Antibody Fv variants against a Streptomyces S1 motif domain-containing protein

Target sequence: MTHAESWQKAKDRYPVGSTARGVVKARFNFGVFLELEEAPAVKGFVDVVSYNPGDPGSETPAPLPEVGETVEGTVVSLVDRDQQIRLQVGPPPWEGRPRTE

Starting Fv: VH: QVQLVQSGAEVKKPGSSVKVSCKASGGSFSRSVISWVRQAPGQGLEYLGYIFVIRGYTNYNEKFKGRVTITADKSTSTAYMELSSLRSEDTAVYYCARDDYDENYFYGGMAVWGQGTMVTVSS VL: DVVMTQSPLSLPVTLGQPASISCRSSQSLQDLNGNELLNWFQQRPGQSPRRLIYKASNRDSGVPDRFSGSGSGTDFTLKISRVEAEDVGVYYCMQSTHQPVTFGQGTKLEIK

A model of the two together, with the target as the first chain:
């Protein structure tokens, strides 16, 4: 199976809004790359902004997961240039903000 | 057009703390990554840590773990670095530097720098 | 921590001549998308650092085209094709691929 065929299959399996689960394979300053359970040939990615598994009201943001940890999130974009599936873990940091008065 | 303006010079005694401010203008402060770097007289650059403003996520250089606290106030577009238990070897110019998160991922490149804040620690 | 080693540490150059500064990292700076978050900074005497190059080879806005960056993996180079008097200062490489961020020792460029 070619890389292009693998990427197309991954996009069909992981449409925007679906749930994806994977294992952290590399951790960098800006986020983590995942091997996705049902598309191991393509890259999953959670950036540091998108990793928010805790309560939004917490004073201590969750650290990025370690290599070997399992991560589950919602697919928020499919990036053709990098053949990369981007996930959001927990709510985006701007959601549920109280009104300021 | 992005600018960073830091608080003024400080003279401190050993054992005290200093808190340096870094006010940002231009761009979206919430999407900012603010890094802190120091430079002792005649020496090179030394990384202290950073904050992703939107999440409050911090990363610290282990050399300063326990002495450095980096925070941000979104309502004033100001980041802060507090260094505690000051020693004479903490005498340095302290810089804040900014990069913006983009839709692809954080590059962390310290694109824009503040003017620096001299902190002198002497008895 | 990723160690960044610059060479040379002192670089006297005749005006109008080329200059080259090496930066070597203790581990690869390439991420899984093939980007290398290696940056070059210039610090003129008495001034804050200024970024010249990001992602190994991309020149920042307003940086003269006589400055160029190259390299990959662990070996990177900053070149100045024709040194001008305003280029006097200290040059630092920095990696932001890995936590924590780390700088090279600096290279002091002087006009002979």
């Amino acid at each position: 199976m070619t890389h292009a065929e693998s990427w197309q299959k991954a996009k069909d399996r992981y449409p925007v809004g679906s749930t994806a689960r994977g294992v952290v394979k590399a951790r960098f300053n800006f986020g983590v790359f995942l091997e996705l359970e049902e598309a191991p040939a393509v890259k999953g990615f959670v950036d540091v902004v998108s990793y928010n598994p805790g309560d939004p009201g917490s004073e201590t943001p969750a650290p990025l997961p370690e290599v070997g940890e399992t991560v589950e999130g919602t697919v928020v974009s499919l990036v053709d240039r990098d053949q990369q599936i981007r996930l959001q873990v927990g709510p985006p940091p701007w959601e549920g903000r109280p009104r300021t008065e | 057009q992005v600018q960073l303006v830091q608080s003024g010079a400080e003279v401190k005694k050993p054992g005290s703390s200093v808190k340096v401010s870094c006010k940002a203008s231009g761009g979206s402060f919430s999407r900012s990554v603010i890094s802190w770097v120091r430079q002792a007289p005649g020496q090179g650059l030394e990384y202290l840590g950073y904050i992703f403003v939107i999440r409050g996520y911090t990363n610290y250089n282990e050399k300063f773990k326990g002495r450095v606290t980096i925070t941000a106030d979104k309502s004033t577009s100001t980041a802060y670095m507090e260094l505690s238990s000051l020693r004479s070897e903490d005498t340095a110019v302290y810089y804040c530097a900014r990069d913006d998160y983009d839709e692809n991922y954080f590059y962390g490149g310290m694109a824009v720098w503040g003017q620096g804040t001299m902190v002198t620690v002497s008895s | 921590d990723v160690v960044m080693t610059q060479s040379p540490l002192s670089l006297p150059v005749t005006l109008g001549q080329p200059a080259s500064i090496s930066c070597r990292s203790s581990q690869s700076l390439q991420d899984l998308n093939g980007n290398e978050l290696l940056n070059w900074f210039q610090q003129r005497p008495g001034q804050s650092p200024r970024r010249l190059i990001y992602k190994a080879s991309n020149r920042d806005s307003g940086v003269p085209d006589r400055f160029s960056g190259s390299g990959s993996g662990t070996d990177f180079t900053l070149k100045i094709s024709r040194v001008e008097a305003e280029d006097v200062g200290v040059y630092y490489c920095m990696q932001s691929t890995h936590q924590p961020v780390t700088f090279g020792q600096g290279t002091k460029l002087e006009i002979k």

The target was an S1 motif domain-containing protein from Streptomyces, or possibly one domain of it. In the starting model, the light chain gathered around target Phe28, Asn29, Phe30 and Phe33, while the heavy chain covered the helical Val48 and Val49 and reached Asp47 and Arg86. Both chains met at Asn29 and Phe30.

Binder residues carry the prefix H: or L:, target residues have none, and numbering is sequential along each chain. All structures and shifts in binding described here were computed, not observed in an experiment. Each variant was built on and compared with the template, meaning the best design up to that point.

1. L:Leu32Trp + L:Thr97Tyr + L:Gln99Phe. The leucine lay against Ala26, Phe28 and Phe33, with its backbone hydrogen-bonded to Lys43. The threonine touched Phe28 and Asn29, and the glutamine Asn29. Predicted affinity was much lower, and the Fv could not be placed reliably. The larger rings may have crowded this patch.

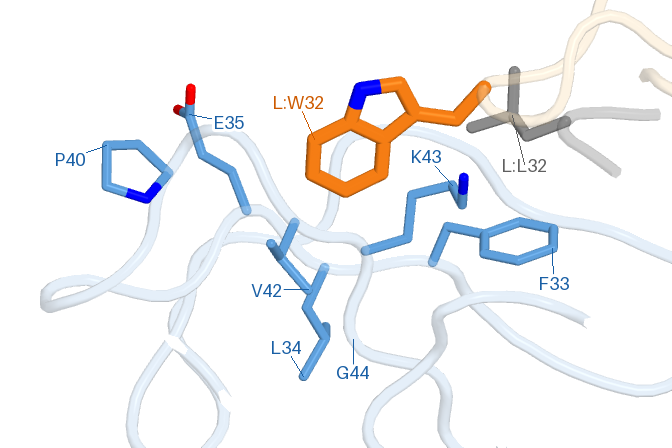
L:Leu32Trp near Phe33 and Lys43, with the old side chain gray, the new one orange and target residues blue. Dashes in these pictures mark polar contacts in a single prediction; a bond that most other predictions lack is treated as absent in the text.

2. H:Phe52Leu + H:Tyr101Leu + H:Phe106Glu. H:Phe52 covered Val48 and Val49, H:Tyr101 touched Val49 and hydrogen-bonded to Asp47, and H:Phe106 rested on Phe30. The variant had much lower predicted affinity and no dependable binding geometry. Removing these rings together probably cost too much nonpolar contact.

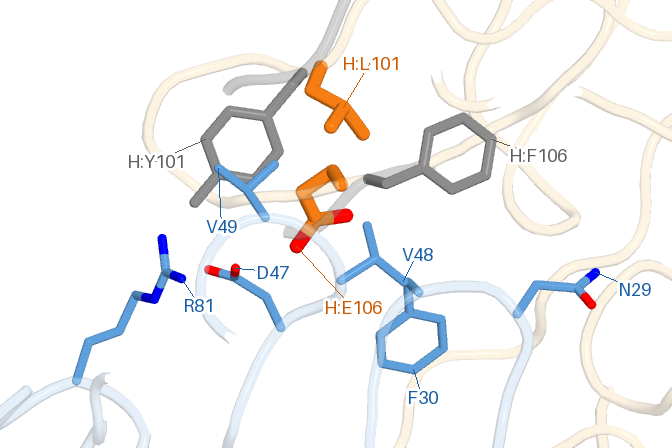
H:Tyr101Leu and H:Phe106Glu with Phe30, Asp47 and Val49.

3. H:Ile54Met + L:Thr97Ile + L:Gln99Tyr. The isoleucine touched Pro93, while the light-chain pair lined Phe28 and Asn29. Predicted affinity came out lower, and the complex was too uncertain to read. As in variant 1, extra bulk in CDR-L3 was a possible cause.

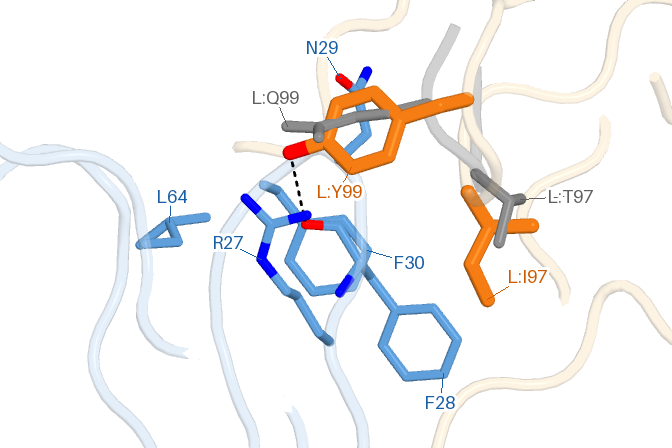
L:Thr97Ile and L:Gln99Tyr beside Phe28 and Asn29.

4. L:Leu32Pro + L:Ser96Asn. The leucine contacted Ala26, Phe28, Phe33 and Lys43, and the serine's backbone bonded to Asn29. Predicted affinity was higher, and this became the template. Proline kept Phe28 and Phe33 but gave up Ala26 and Lys43, while asparagine added a side-chain hydrogen bond to Asn29. That bond or a stiffer CDR-L1 could have been responsible.

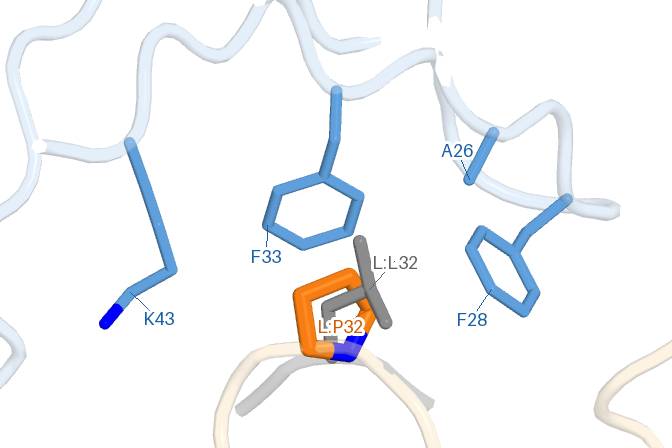
L:Leu32Pro among Ala26, Phe28, Phe33 and Lys43.

5. H:Phe52Met + L:Asp31Val. The phenylalanine sat on Val48 and Val49, the aspartate against Phe28 and Phe30. Predicted affinity fell sharply, leaving no trustworthy pose. Methionine may have been a poor substitute for a flat ring, or branched valine may have distorted CDR-L1.

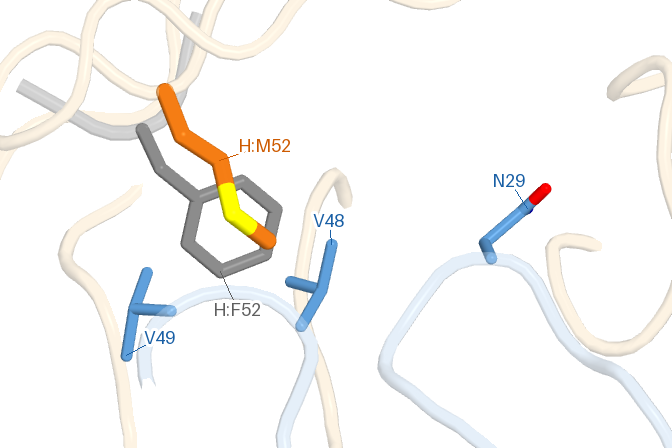
H:Phe52Met with Asn29, Val48 and Val49.

6. H:Arg31Lys + H:Glu103Tyr. The arginine touched Arg97, and the glutamate's backbone bonded to Arg86. Predicted affinity was about the same, so the template stayed. Lysine made no lasting contact, whereas tyrosine kept the backbone bond and reached Val76 and Trp94. These contacts either mattered little or offset each other.

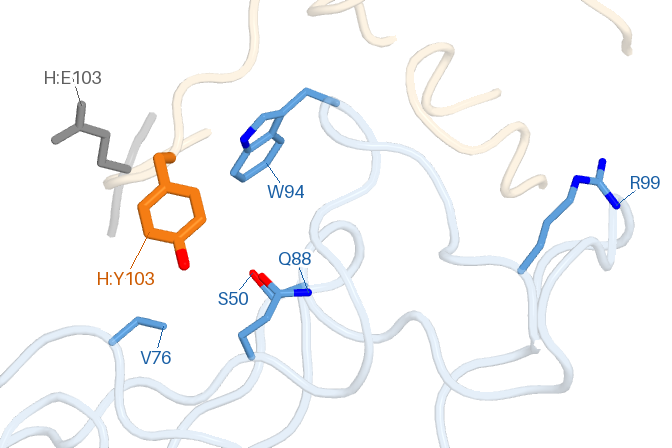
H:Glu103Tyr near Val76 and Trp94.

7. H:Ile54His + H:Arg55Phe. In this template the isoleucine touched Val49 and Glu95. The arginine lay on Pro93 and hydrogen-bonded to Asn52 and the Tyr51 backbone. The result was lower predicted affinity. Histidine met Trp94, Pro98 and the Gly96 backbone, phenylalanine met Val49 and Trp94, and H:Tyr57 gained Val49. However, H:Tyr50 lost its bond to the Asn29 backbone, and H:Phe52 lost Val48. The new packing apparently could not repay these losses and that of arginine's hydrogen bonds.

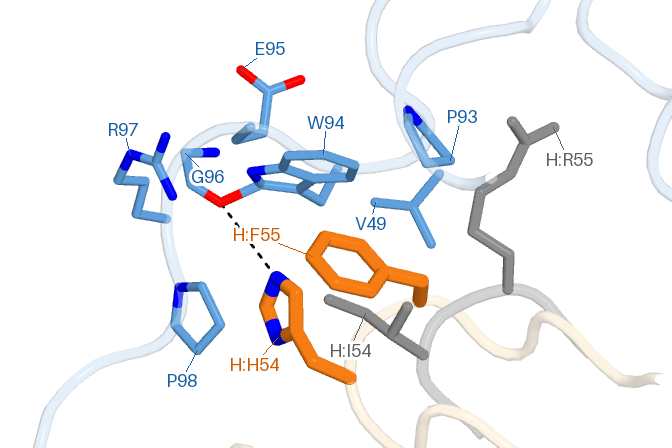
H:Ile54His and H:Arg55Phe with Val49, Trp94, Gly96 and Pro98.

8. H:Phe52Tyr. This lone change added a hydroxyl to the ring over Val48 and Val49. Predicted affinity rose, making this the template. Tyrosine touched the same valines and formed no new hydrogen bond to the target, so the contacts did not explain the gain.

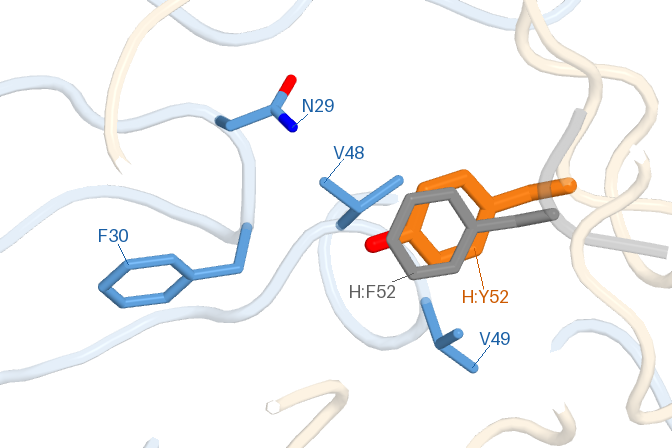
H:Phe52Tyr beside Val48 and Val49.

9. H:Glu103Tyr + H:Asn104Asp + L:His98Phe. Here the glutamate only grazed Arg86, the asparagine had no stable partner, and the histidine lay on Phe28. Predicted affinity hardly moved, and the changes were dropped. Tyrosine packed against and bonded to Arg86 and Arg97, aspartate brushed Ser77, Arg81 and Arg86, and phenylalanine kept Phe28. H:Arg55 gained Val49 while H:Tyr105 lost Arg86, suggesting a roughly even exchange.

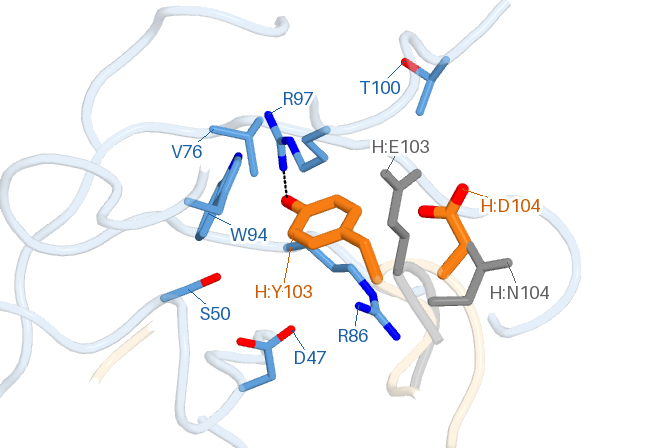
H:Glu103Tyr and H:Asn104Asp near Arg86 and Arg97.

10. H:Arg55Tyr + H:Tyr105Ile + L:Pro32Glu. The arginine touched Pro61, and the proline Phe28 and Phe33. H:Tyr105 lay against Phe30, Phe45 and Arg86 and bonded to Gln84. Predicted affinity was far lower, with no reliable model of the complex. Losing that well-connected tyrosine was a plausible cause, though either other change could have contributed.

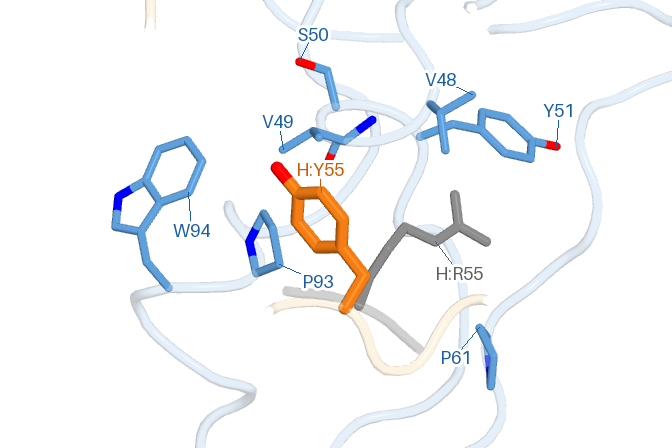
H:Arg55Tyr laid onto the template's pose, near Val48, Tyr51 and Pro61.

11. H:Ser28Asp + H:Phe106Pro + L:Thr97Ala. Neither heavy-chain residue had a steady partner, while the threonine touched Phe28 and bonded backbone to backbone with Asn29. Higher predicted affinity made this the next template. Alanine preserved both contacts, and the other new residues remained unengaged. H:Arg55 gained Val49 and the L:Gln99 backbone bonded to Asn29, although H:Tyr50 lost some contact with Asn29 and H:Tyr105 left Arg86. The loops may have settled differently, but no single change could be credited.

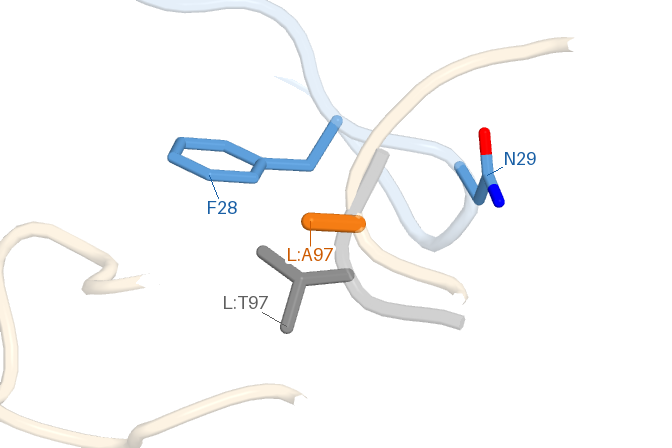
L:Thr97Ala with Phe28 and Asn29.

12. H:Tyr57Glu + L:Asp31Asn. The tyrosine spanned Val48 and Pro61, and the aspartate adjoined Phe28 and Phe30. Predicted affinity dropped steeply, and the pose became uncertain. A carboxylate probably suited the nonpolar Val48 and Pro61 surface poorly, though L:Asp31, also replaced in variant 5, may have mattered too.

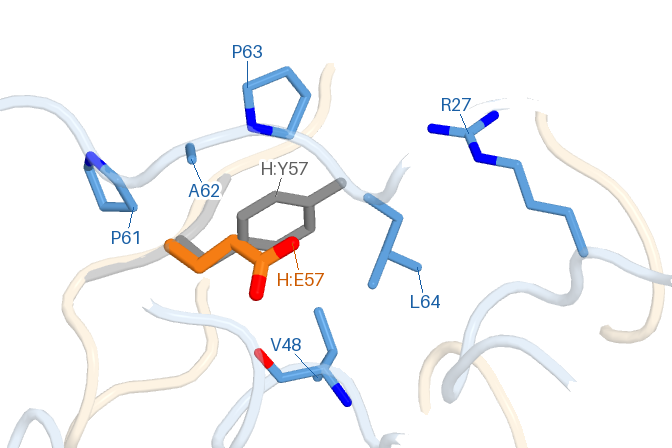
H:Tyr57Glu laid onto the template's pose, near Val48 and Pro61.

13. H:Asp99Gly + H:Glu103Tyr + L:Gln99Leu. The aspartate had no regular target contact, the glutamate's backbone bonded to Arg86, and the glutamine touched and bonded to Asn29. With predicted affinity essentially unchanged, the template stood. Tyrosine added packing against Arg86, and leucine touched Asn29 without the bond. H:Tyr50 regained its Asn29 contacts and H:Pro106 reached Phe45, but H:Arg55 lost its bond to Ala62. Gains and losses seemed to balance.

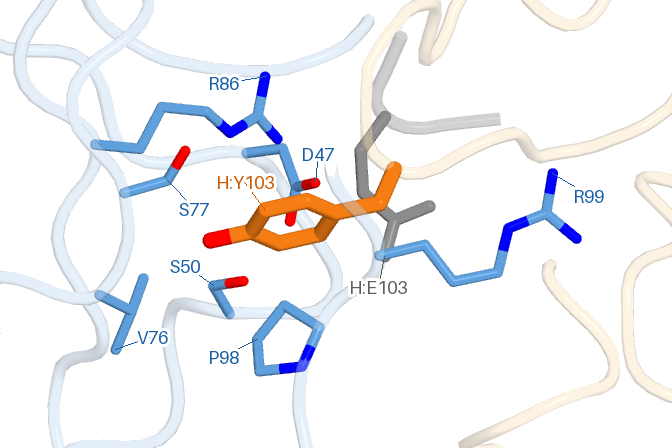
H:Glu103Tyr with Val76, Ser77 and Arg86.

14. H:Glu103Tyr. The glutamate, bonded through its backbone to Arg86, was now replaced alone. Predicted affinity stayed level, and the change was not kept. Tyrosine retained the bond and lay against Arg86 and Trp94. The side chain seemed to matter little, as would fit a main-chain interaction.

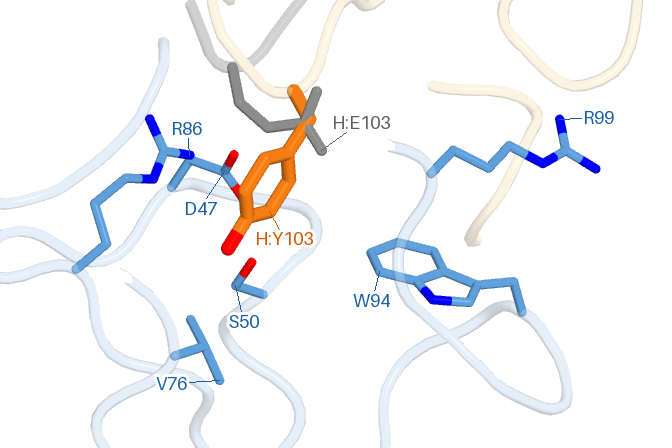
H:Glu103Tyr beside Arg86 and Trp94.

15. H:Glu103Tyr + L:Gln99Leu. The old residues made backbone bonds to Arg86 and Asn29, respectively. Predicted affinity again matched that of the template, which was retained. Tyrosine kept its bond and touched Arg86, Pro98 and Arg99. Leucine lost the bond to Asn29, but H:Tyr50 engaged that residue more fully, perhaps compensating.

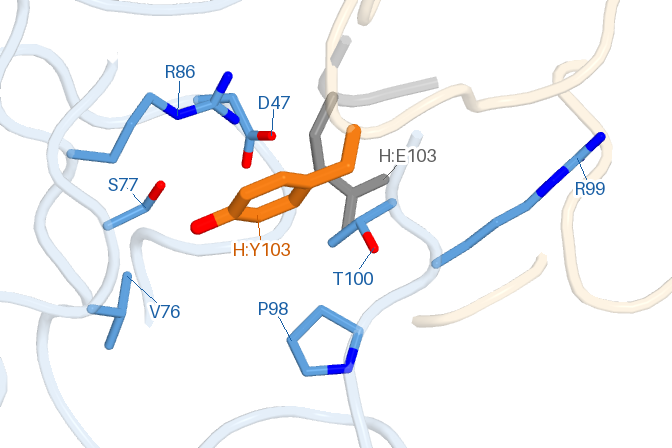
H:Glu103Tyr near Arg86, Pro98 and Arg99.

16. L:Pro32Asp + L:Asn33Thr. The proline rested on Phe28 and Phe33, and the asparagine touched Asp82 and bonded to Gln84. Predicted affinity was similar, and neither change was carried forward. Aspartate kept Phe33 and traded Phe28 for a salt bridge and backbone bond to Lys43, while threonine reproduced asparagine's contacts. Elsewhere, H:Asn104 bonded to Arg86, H:Pro106 met Asp47 and L:Gln99 lost its Asn29 bond. The new interactions may only have repaid those lost.

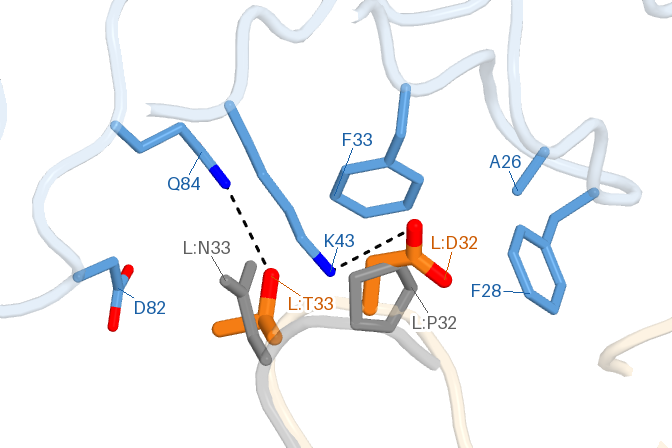
L:Pro32Asp and L:Asn33Thr with Phe33, Lys43, Asp82 and Gln84.

17. L:His98Gln. The histidine lay against Phe28. There was no appreciable shift in predicted affinity, and the template remained. Glutamine hydrogen-bonded to the Arg27 backbone instead, apparently a fair trade for the ring contact.

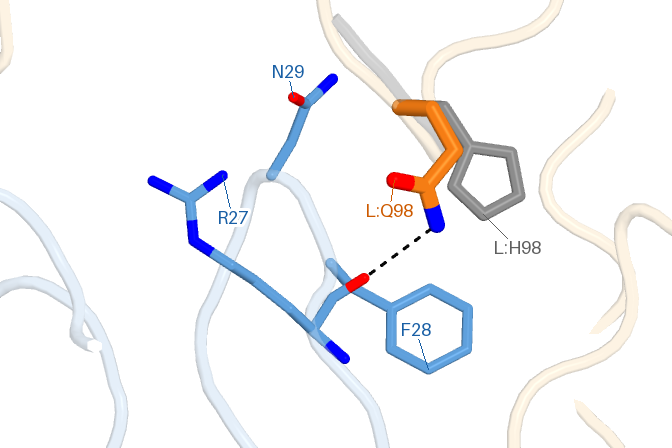
L:His98Gln beside Arg27, Phe28 and Asn29.

The best design was variant 11, which carried H:Ser28Asp + H:Phe52Tyr + H:Phe106Pro + L:Leu32Pro + L:Ser96Asn + L:Thr97Ala. Its predicted affinity was much higher than that of the starting Fv, and its interface was modelled with moderate confidence.

Final Fv: VH: QVQLVQSGAEVKKPGSSVKVSCKASGGDFSRSVISWVRQAPGQGLEYLGYIYVIRGYTNYNEKFKGRVTITADKSTSTAYMELSSLRSEDTAVYYCARDDYDENYPYGGMAVWGQGTMVTVSS VL: DVVMTQSPLSLPVTLGQPASISCRSSQSLQDPNGNELLNWFQQRPGQSPRRLIYKASNRDSGVPDRFSGSGSGTDFTLKISRVEAEDVGVYYCMQNAHQPVTFGQGTKLEIK

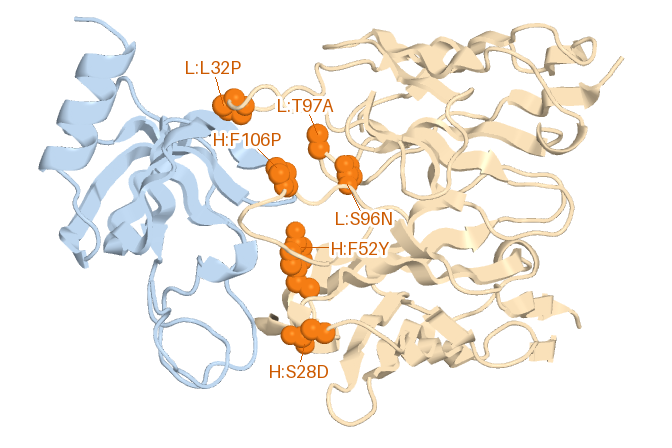
The final complex, with the target pale blue, the binder pale orange and side chains that differ from the start as orange spheres.

Over Val48, Val49 and Pro61, the predictions favored aromatic CDR-H2 side chains: H:Tyr52, the only gain traced to a single change, and H:Tyr57. They also favored keeping H:Tyr101 on Val49 and H:Arg55, which bonded to the backbone of Val48, Tyr51 and Ala62. Around Phe28, Asn29 and Phe30, they favored compact residues and hydrogen bonds to Asn29, with L:Asp31, L:Pro32, L:Asn96 and L:Ala97 supported by H:Tyr50. Tyrosine at H:103, glutamine at L:98 and aspartate at L:32 paired with threonine at L:33 were tolerated, but their new contacts brought no predicted benefit.

The predictions argued against stripping rings from the valine patch, putting an acid at H:57, replacing H:Arg55 or L:Asp31, and loading L:32, L:97 and L:99 with large aromatics. Each of these cautions came from changes made in combination, so the cost at any one position remained an inference.